Mutations in a nanobody designed against a Bacteroidota acyl carrier protein

Target, acyl carrier protein from Bacteroidota: MSEIAEKVKAIIIDKLGVEASEVTPEASFTNDLGADSLDTVELIMEFEKEFNVSIPDDQAENIGTVGQAISYLEEHAK

Starting nanobody, numbered sequentially along the chain: QVQLVESGGGLVQPGGSLRLSCAASGFTLSDYNLYWVRQAPGKGPEWLSHMFAKNGRTKYTDSVKGRFTISRDNAKNTLYLQMNSLKPDDTAVYYCVAAEVDEYGGLYWGQGTQVTVSS

The two are predicted to dock like this:
Amino acid sequence: MSEIAEKVKAIIIDKLGVEASEVTPEASFTNDLGADSLDTVELIMEFEKEFNVSIPDDQAENIGTVGQAISYLEEHAK
Amino acid sequence: QVQLVESGGGLVQPGGSLRLSCAASGFTLSDYNLYWVRQAPGKGPEWLSHMFAKNGRTKYTDSVKGRFTISRDNAKNTLYLQMNSLKPDDTAVYYCVAAEVDEYGGLYWGQGTQVTVSS
Repeated sequence: MSEIAEKVKAIIIDKLGVEASEVTPEASFTNDLGADSLDTVELIMEFEKEFNVSIPDDQAENIGTVGQAISYLEEHAK
Repeated sequence: QVQLVESGGGLVQPGGSLRLSCAASGFTLSDYNLYWVRQAPGKGPEWLSHMFAKNGRTKYTDSVKGRFTISRDNAKNTLYLQMNSLKPDDTAVYYCVAAEVDEYGGLYWGQGTQVTVSS
């Protein structure tokens, strides 16, 4: 697991209150991990803060699974 | 229709306790992420506690951790907030909030119940 992937998983566990075993690349934030609209906004903001990146709203719409978040951050994190 | 109604607020002395209730109608509370939020005069809203629909796990903000306990009675479709060791700074209108588990889902707010902590 990459350093970025480990940090993303830790953030998700903390913010969504889920078990580590539930945080798979295929897991949907809403359907599988139970995120509501407040959780979704908070997750995006926390990813921006942790990785010092900007995630515009149109890109955030394409981040619906754990794997998609990791892929975006691996491409754009500084 | 869909309603959340808070009750149990009132005047209490510092160090005292209150239990707030939030009765839901029109939907099943256990399907929603649940929150207690308070708003003191002249301040923005403070999100105190979060109960997750998925697994019932709870989280608290630091200012109330150890003093307040969120709980749910599914048979009564009611959310509770047990508030112990109350301080004057806890004076606020307290709201319960139910959030749909959906990225674009809505929030349902109650009307609020006043809690006043004063000698």

All structures and changes in binding described here were computed, and none was checked by experiment.

1. The first mutant combined N33D in CDR1 with H50Y and R57Q in CDR2. In the starting design, which served as the baseline, Asn33 hydrogen-bonded to target Asp36, Asp39 and the Gly34 backbone. His50 grazed the same aspartates, and Arg57 bonded to the target Gly17 backbone. Predicted binding was greatly reduced, and no reliable complex was obtained. An aspartate facing the target's carboxylates may have been repelled, although the three mutations could not be separated.

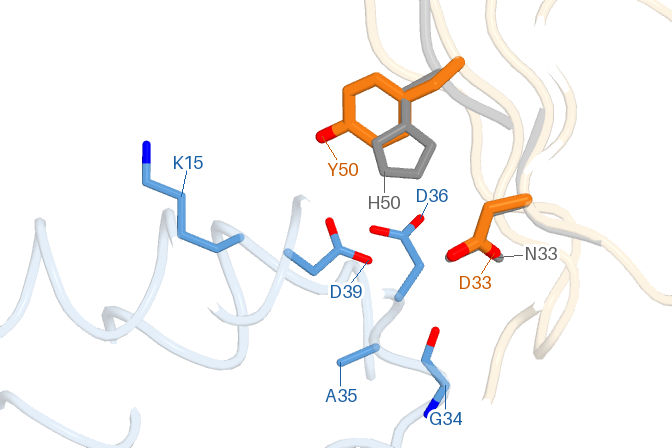
N33D and H50Y are overlaid on the baseline pose near target Gly34, Asp36 and Asp39, with old side chains gray, new ones orange and target residues blue. The close-ups each come from a single predicted structure, whose polar contacts are dashed; the text goes by what most predictions agree on, which may be fewer bonds.

2. E103R reversed the charge of CDR3 residue Glu103, which packed against target Thr40. Predicted affinity increased, and the mutant became the baseline. Arg103 kept that packing and added hydrogen bonds to the backbone of target Ala60 and Ile63. Its long side chain probably delivered donors to carbonyls that glutamate could not use, and a positive charge should suit this acidic protein.

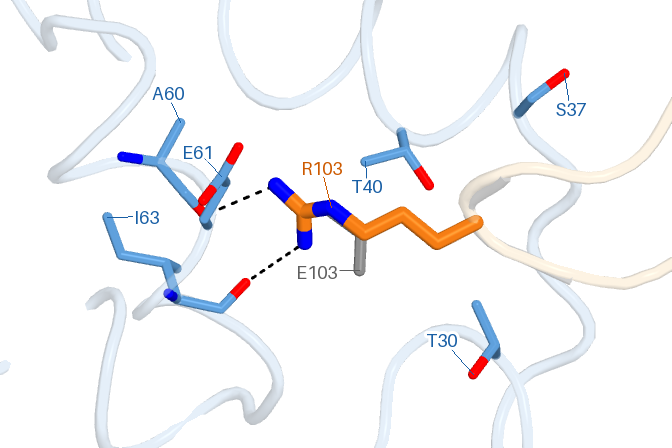
E103R is shown with target Thr40, Ala60 and Ile63.

3. Y35F, R57F and Y104S were introduced together. Tyr35 in CDR1 hydrogen-bonded to target Asp36 and packed on Leu38, Arg57 bonded to target Gly17, and Tyr104 in CDR3 lay lightly against target Ser37 and Glu61. The modelled interface deteriorated sharply. Phe35 retained only the Leu38 contact, Phe57 packed on target Leu16 and Gly17 without a hydrogen bond, and Ser104 merely brushed Ser37. Binder Lys54 gained packing on target Gly34, but binder Lys59 lost its bond to the target Asp14 backbone. The combined loss of polar contacts may have outweighed the added packing.

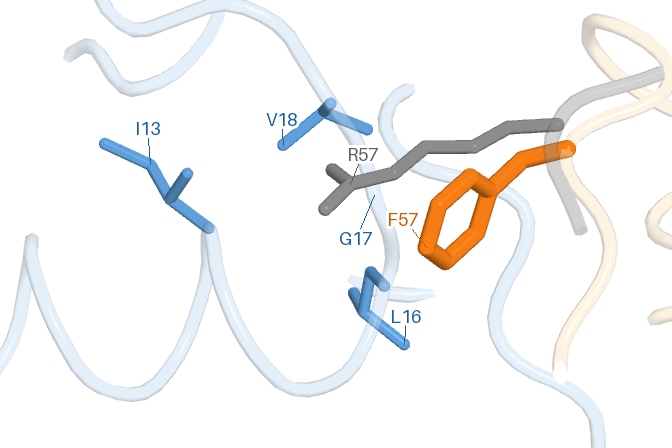
R57F is shown beside target Leu16, Gly17 and Val18.

4. R57E was paired with L107F, replacing the arginine bonded to target Gly17 and a CDR3 leucine resting on target Leu38. The pair was predicted to be severely damaging, and the mutant could not be placed with confidence. Glutamate cannot donate a hydrogen bond and brought negative charge toward an acidic target, making it a plausible but unproven cause.

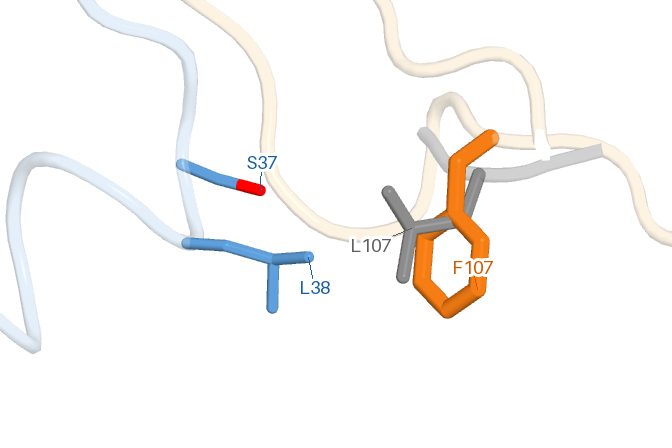
L107F is overlaid on the baseline pose beside target Ser37 and Leu38.

5. H50Y was tested alone, at a histidine that made only glancing contact with target Asp36 and Asp39. Predicted affinity decreased steeply, leaving no dependable binding geometry. The slight original contacts did not explain this, though the larger tyrosine may have lacked room. This mutation could by itself have accounted for the result of mutant 1.

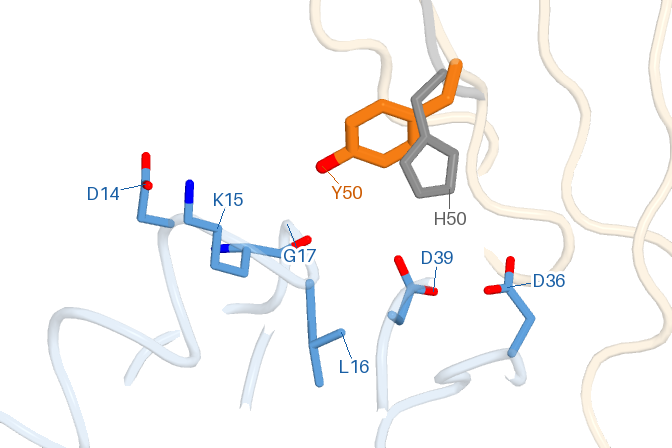
H50Y is superimposed on the baseline pose near target Leu16, Asp36 and Asp39.

6. This mutant carried Y35K, A99R and R103S. Tyr35 and CDR3 residue Ala99 both contacted target Asp36, while Arg103 bonded to the backbone of target Ala60 and Ile63. The combination was expected to hurt binding badly, and its placement was uncertain. Serine was probably too short to replace Arg103, and arginine may have crowded the space occupied by Ala99 despite its complementary charge.

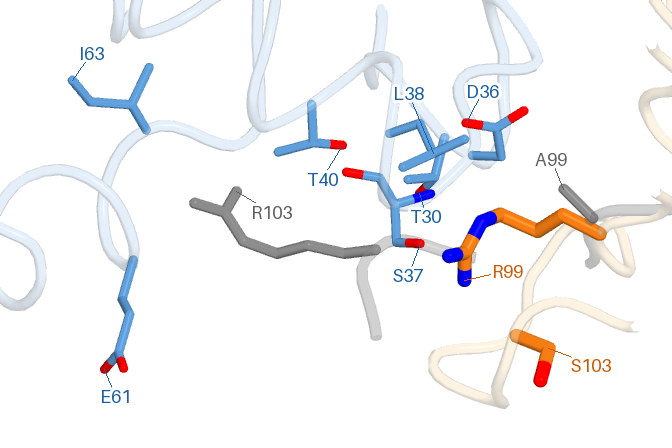
R103S and A99R are overlaid on the baseline pose with target Asp36, Thr40 and Ile63.

7. N33M, K54N and R103Y altered all three CDRs. Asn33 bonded to the target aspartates, and Arg103 to target Ala60 and Ile63. Lys54 formed a salt bridge with target Glu22, bonded to the Asp32 backbone and packed on Val18 and Leu33. Predicted binding was much reduced, with no credible complex. Removing hydrogen-bond donors and two positive charges probably weakened several anchors at once.

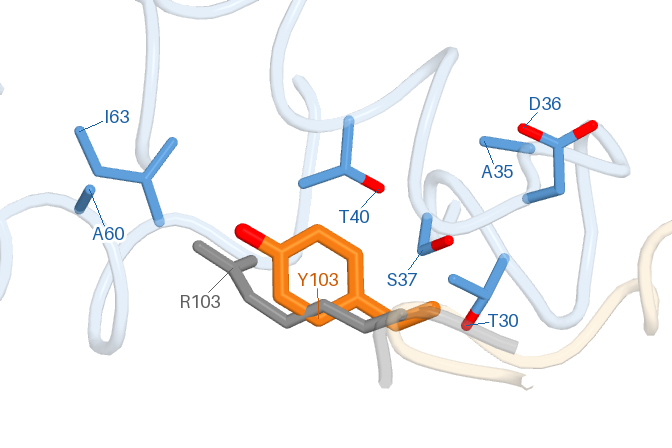
R103Y is laid onto the baseline pose near target Thr40, Ala60 and Ile63.

8. R57L and V101W replaced the arginine bonded to target Gly17 and a CDR3 valine packed on target Gly34. The modelled interface deteriorated. Leu57 still touched Gly17 but made no hydrogen bond, and Trp101 reached no partner beyond Gly34. The extra bulk apparently offered nothing to offset the lost bond, though neither mutation was isolated.

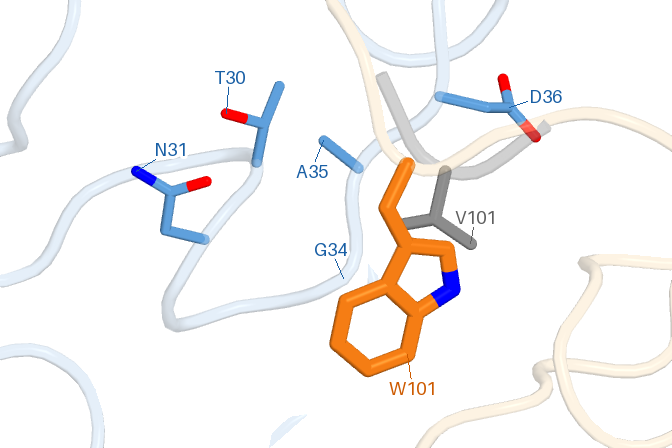
V101W is shown with target Thr30, Gly34 and Ala35.

9. K54R and R103S changed the lysine paired with target Glu22 and the arginine reaching target Ala60 and Ile63. A large decrease in affinity was predicted. Arg54 preserved the salt bridge and the bond to target Asp32, but no longer packed on Val18. Ser103 hydrogen-bonded to nearby target Thr40 and lost the more distant backbone bonds. Shortening residue 103 was the likelier cause, although Arg54 may have contributed.

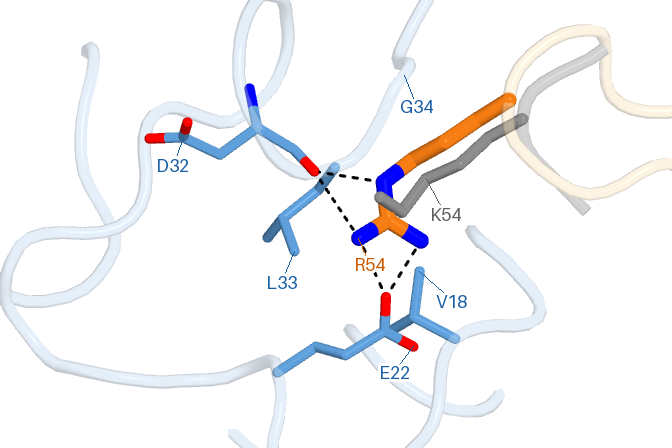
K54R is shown among target Val18, Glu22, Asp32 and Leu33.

10. Y35K alone replaced the tyrosine that bonded to target Asp36 and packed on Leu38. Predicted binding was essentially unchanged, and the baseline kept Tyr35. Lys35 formed salt bridges with target Asp36 and Asp39 and still touched Leu38. The cost of stripping water from these charges may have cancelled their attraction. The result pointed to A99R or R103S as the main liability in mutant 6.

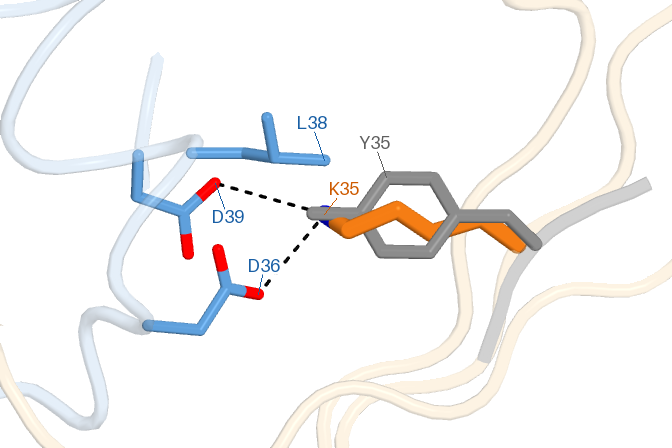
Y35K is shown with target Asp36, Leu38 and Asp39.

11. N33D was combined with Y104S and G105P in CDR3. Asn33 bonded to target Gly34, Asp36 and Asp39, Tyr104 skimmed target Ser37 and Glu61, and the Gly105 backbone bonded to Ser37. The set was predicted to be highly damaging and yielded no trustworthy arrangement. Charge repulsion at position 33 was one possible reason. Another was proline, which has no backbone NH and restricts loop shape.

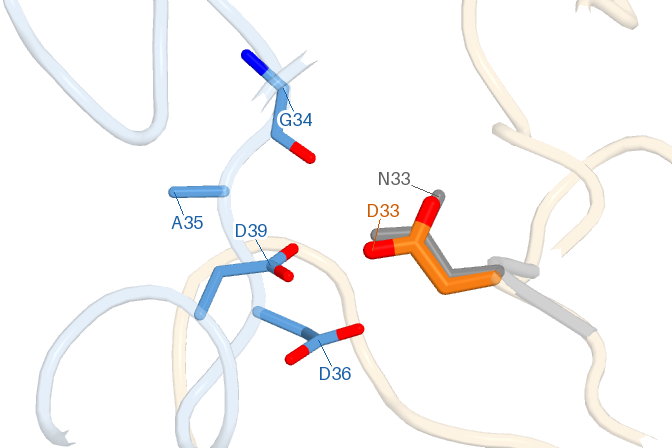
N33D is overlaid on the baseline pose facing target Gly34, Asp36 and Asp39.

12. F52L changed the CDR2 phenylalanine that packed on target Leu16. Predicted affinity decreased. Leu52 touched target Gly17 instead. New contacts appeared elsewhere: binder Lys59 formed a salt bridge with target Asp14, binder Asp102 made a backbone bond with target Ala35, and Arg103 packed on target Glu61. These did not compensate, suggesting that the aromatic ring's cover of Leu16 mattered more.

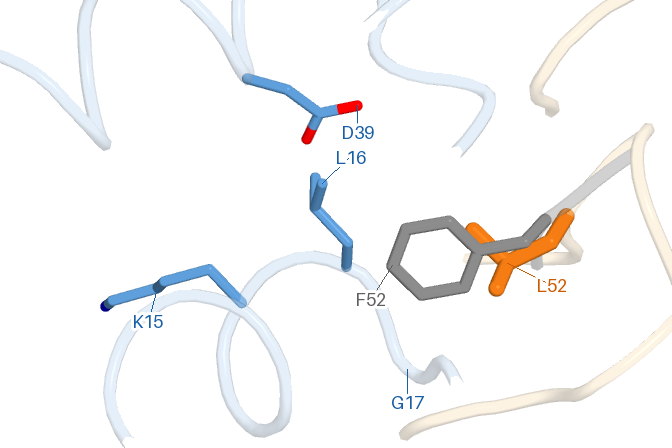
F52L is shown beside target Leu16, Gly17 and Asp39.

13. R103T replaced the arginine that lay on target Thr40 and bonded to the Ala60 and Ile63 backbone. Predicted binding was strongly reduced, and the model did not settle on a convincing complex. Threonine probably could not span the distance to those backbone groups, and it also lacked the positive charge.

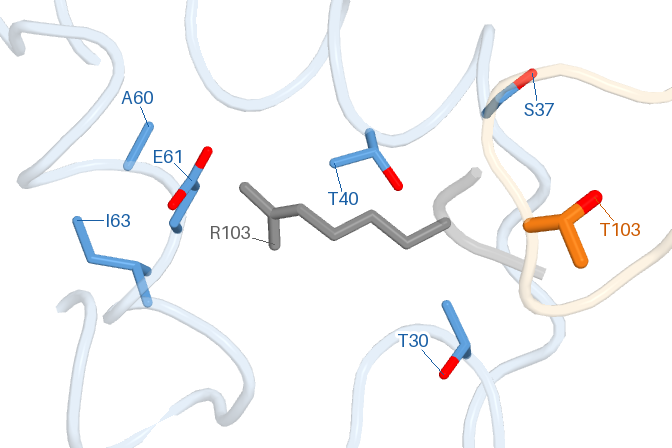
R103T is superimposed on the baseline pose near target Thr40, Ala60 and Ile63.

14. R57N, D102S and L107F were made together. Arg57 bonded to and packed on target Gly17, CDR3 residue Asp102 made a backbone-to-backbone bond with target Ser37, and Leu107 packed on target Leu38. The modelled interface improved, and all three mutations entered the baseline. Asn57 and Ser102 preserved the respective hydrogen bonds, and Phe107 stayed on Leu38. With such similar contacts the source of the gain was unclear, although removal of an acidic side chain or broader cover of Leu38 could have contributed. The presence of L107F here made R57E the stronger suspect in mutant 4.

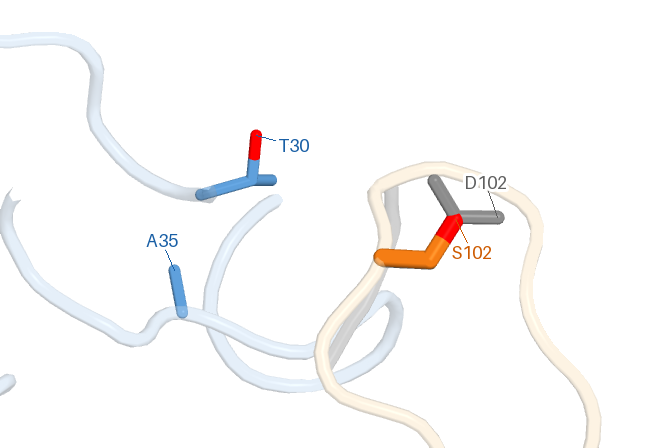
D102S is shown near target Thr30 and Ala35.

15. F52A and S102L changed the ring then packed on target Leu16 and Gly17 and the serine whose backbone bonded to target Ser37. The pair was expected to hurt considerably, and no binding mode was well supported. Alanine probably left Leu16 uncovered, consistent with F52L, while the contribution of Leu102 remained unknown.

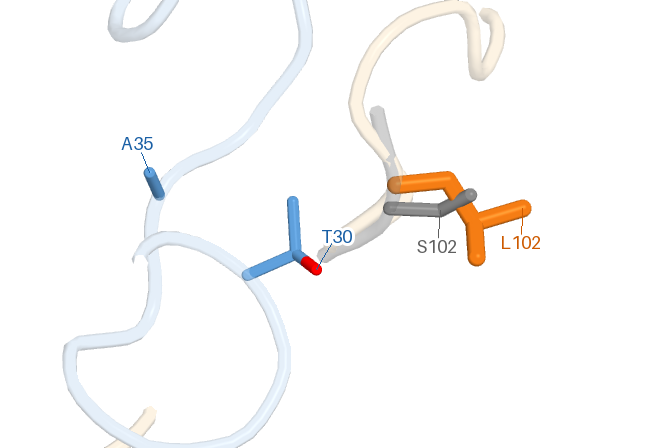
S102L is shown near target Thr30 and Ala35.

16. S102T and R103G altered neighbouring CDR3 residues, the first bonded to target Ser37 and the second to target Ala60 and Ile63. The modelled interface deteriorated markedly. Thr102 maintained the backbone bond, whereas Gly103 only grazed target Thr30, Ser37 and Thr40. Loss of the arginine's contacts was the most likely explanation.

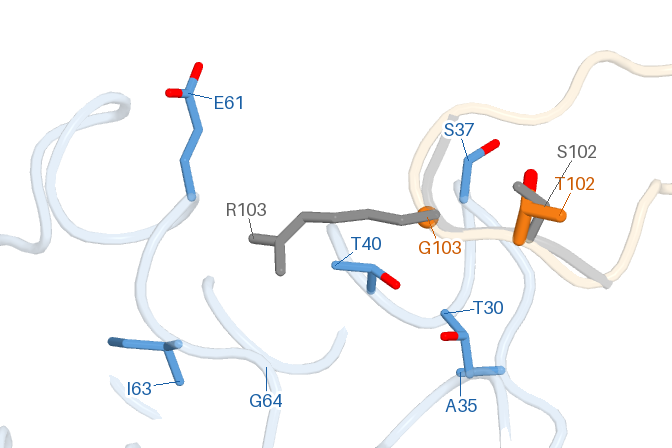
R103G and S102T are shown with target Thr30, Ser37, Thr40 and Ile63.

17. N57Y was paired with G106K. Asn57 bonded to the target Gly17 backbone, and Gly106 in CDR3 had no persistent target contact. The pair was predicted to be advantageous and was carried into the baseline. Tyr57 exchanged the hydrogen bond for packing on target Leu16 and Gly17, while Lys106 found no stable partner. Binder Phe52 traded target Gly17 for Asp39, Lys54 gained packing on target Gly34, and the Lys59 bond moved from target Asp14 to Lys15. Binder Gly105 lost its bond to target Ser37. Added cover of Leu16, long-range attraction from Lys106, or both may have helped. Phe57 had packed similarly in mutant 3, so that packing alone did not ensure a gain.

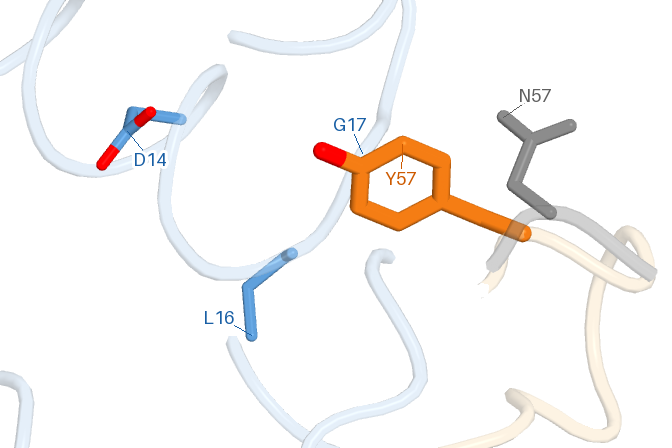
N57Y is shown with target Asp14, Leu16 and Gly17.

18. H50Q, Y57S and Y104L replaced three ring-bearing residues. Tyr57 packed on target Leu16 and Gly17, while His50 lightly touched target Asp36 and Asp39, and Tyr104 target Ser37 and Glu61. Predicted affinity decreased greatly, and the complex was poorly defined. Serine presumably gave up the packing at position 57, but the other two residues may have mattered more than their faint contacts implied.

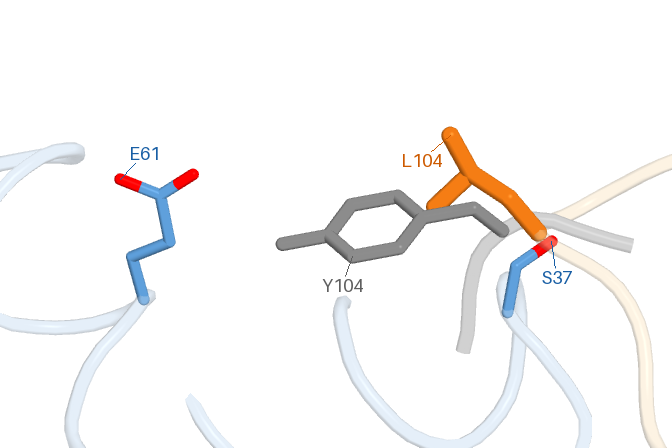
Y104L is overlaid on the baseline pose beside target Ser37 and Glu61.

19. R103L replaced the arginine that packed on target Thr40 and Glu61 and bonded to the Ala60 and Ile63 backbone. The mutation was predicted to be very damaging, with no secure placement on the target. As with threonine, a shorter, uncharged side chain apparently could not substitute for the guanidinium group and its reach.

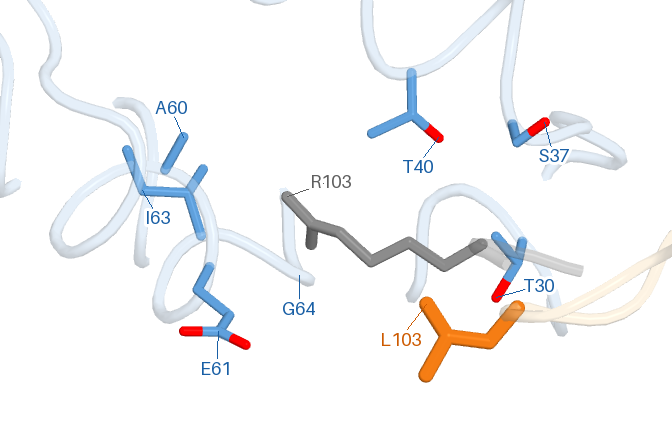
R103L is laid onto the baseline pose near target Thr40, Ala60, Glu61 and Ile63.

Mutant 17 was the best design overall, differing from the start by R57Y, D102S, E103R, G106K and L107F. Its interface was modelled with confidence, and its predicted binding was greatly improved over the starting nanobody.

Final nanobody: QVQLVESGGGLVQPGGSLRLSCAASGFTLSDYNLYWVRQAPGKGPEWLSHMFAKNGYTKYTDSVKGRFTISRDNAKNTLYLQMNSLKPDDTAVYYCVAAEVSRYGKFYWGQGTQVTVSS

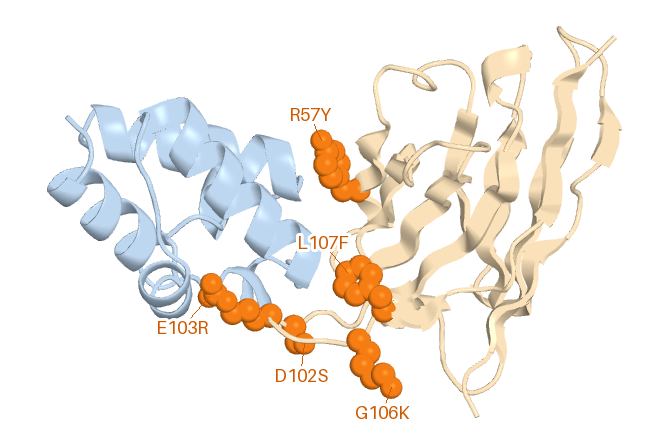
The final complex is shown with the target pale blue, the binder pale orange and side chains that differ from the start as orange spheres.

Overall, the predictions favored a binder that offered hydrogen-bond donors to the target's acidic and backbone groups while covering its leucines. The clearest preference was for arginine at binder position 103, reaching the backbone of target Ala60 and Ile63. Target Asp36 and Asp39 were met by binder Asn33, supported by Tyr35, where lysine served about equally well. Binder Lys54 paired with target Glu22, and the backbone of binder residue 102 with target Ser37. Target Leu16 was covered by binder Phe52 and Tyr57, and target Leu38 by binder Tyr35, framework Trp47 and Phe107. The residues at 57, 102, 106 and 107 were adopted only in combinations, so their separate value remained uncertain.

The predictions disfavored shorter or uncharged replacements for Arg103, a smaller side chain at 52 and tyrosine in place of His50. On weaker evidence from combined mutants, they also disfavored acidic residues at 33 and 57, added bulk at 99 and 101, proline at 105 and loss of Tyr104. Positive charge appeared useful where it fitted, but new salt bridges did not by themselves raise predicted affinity.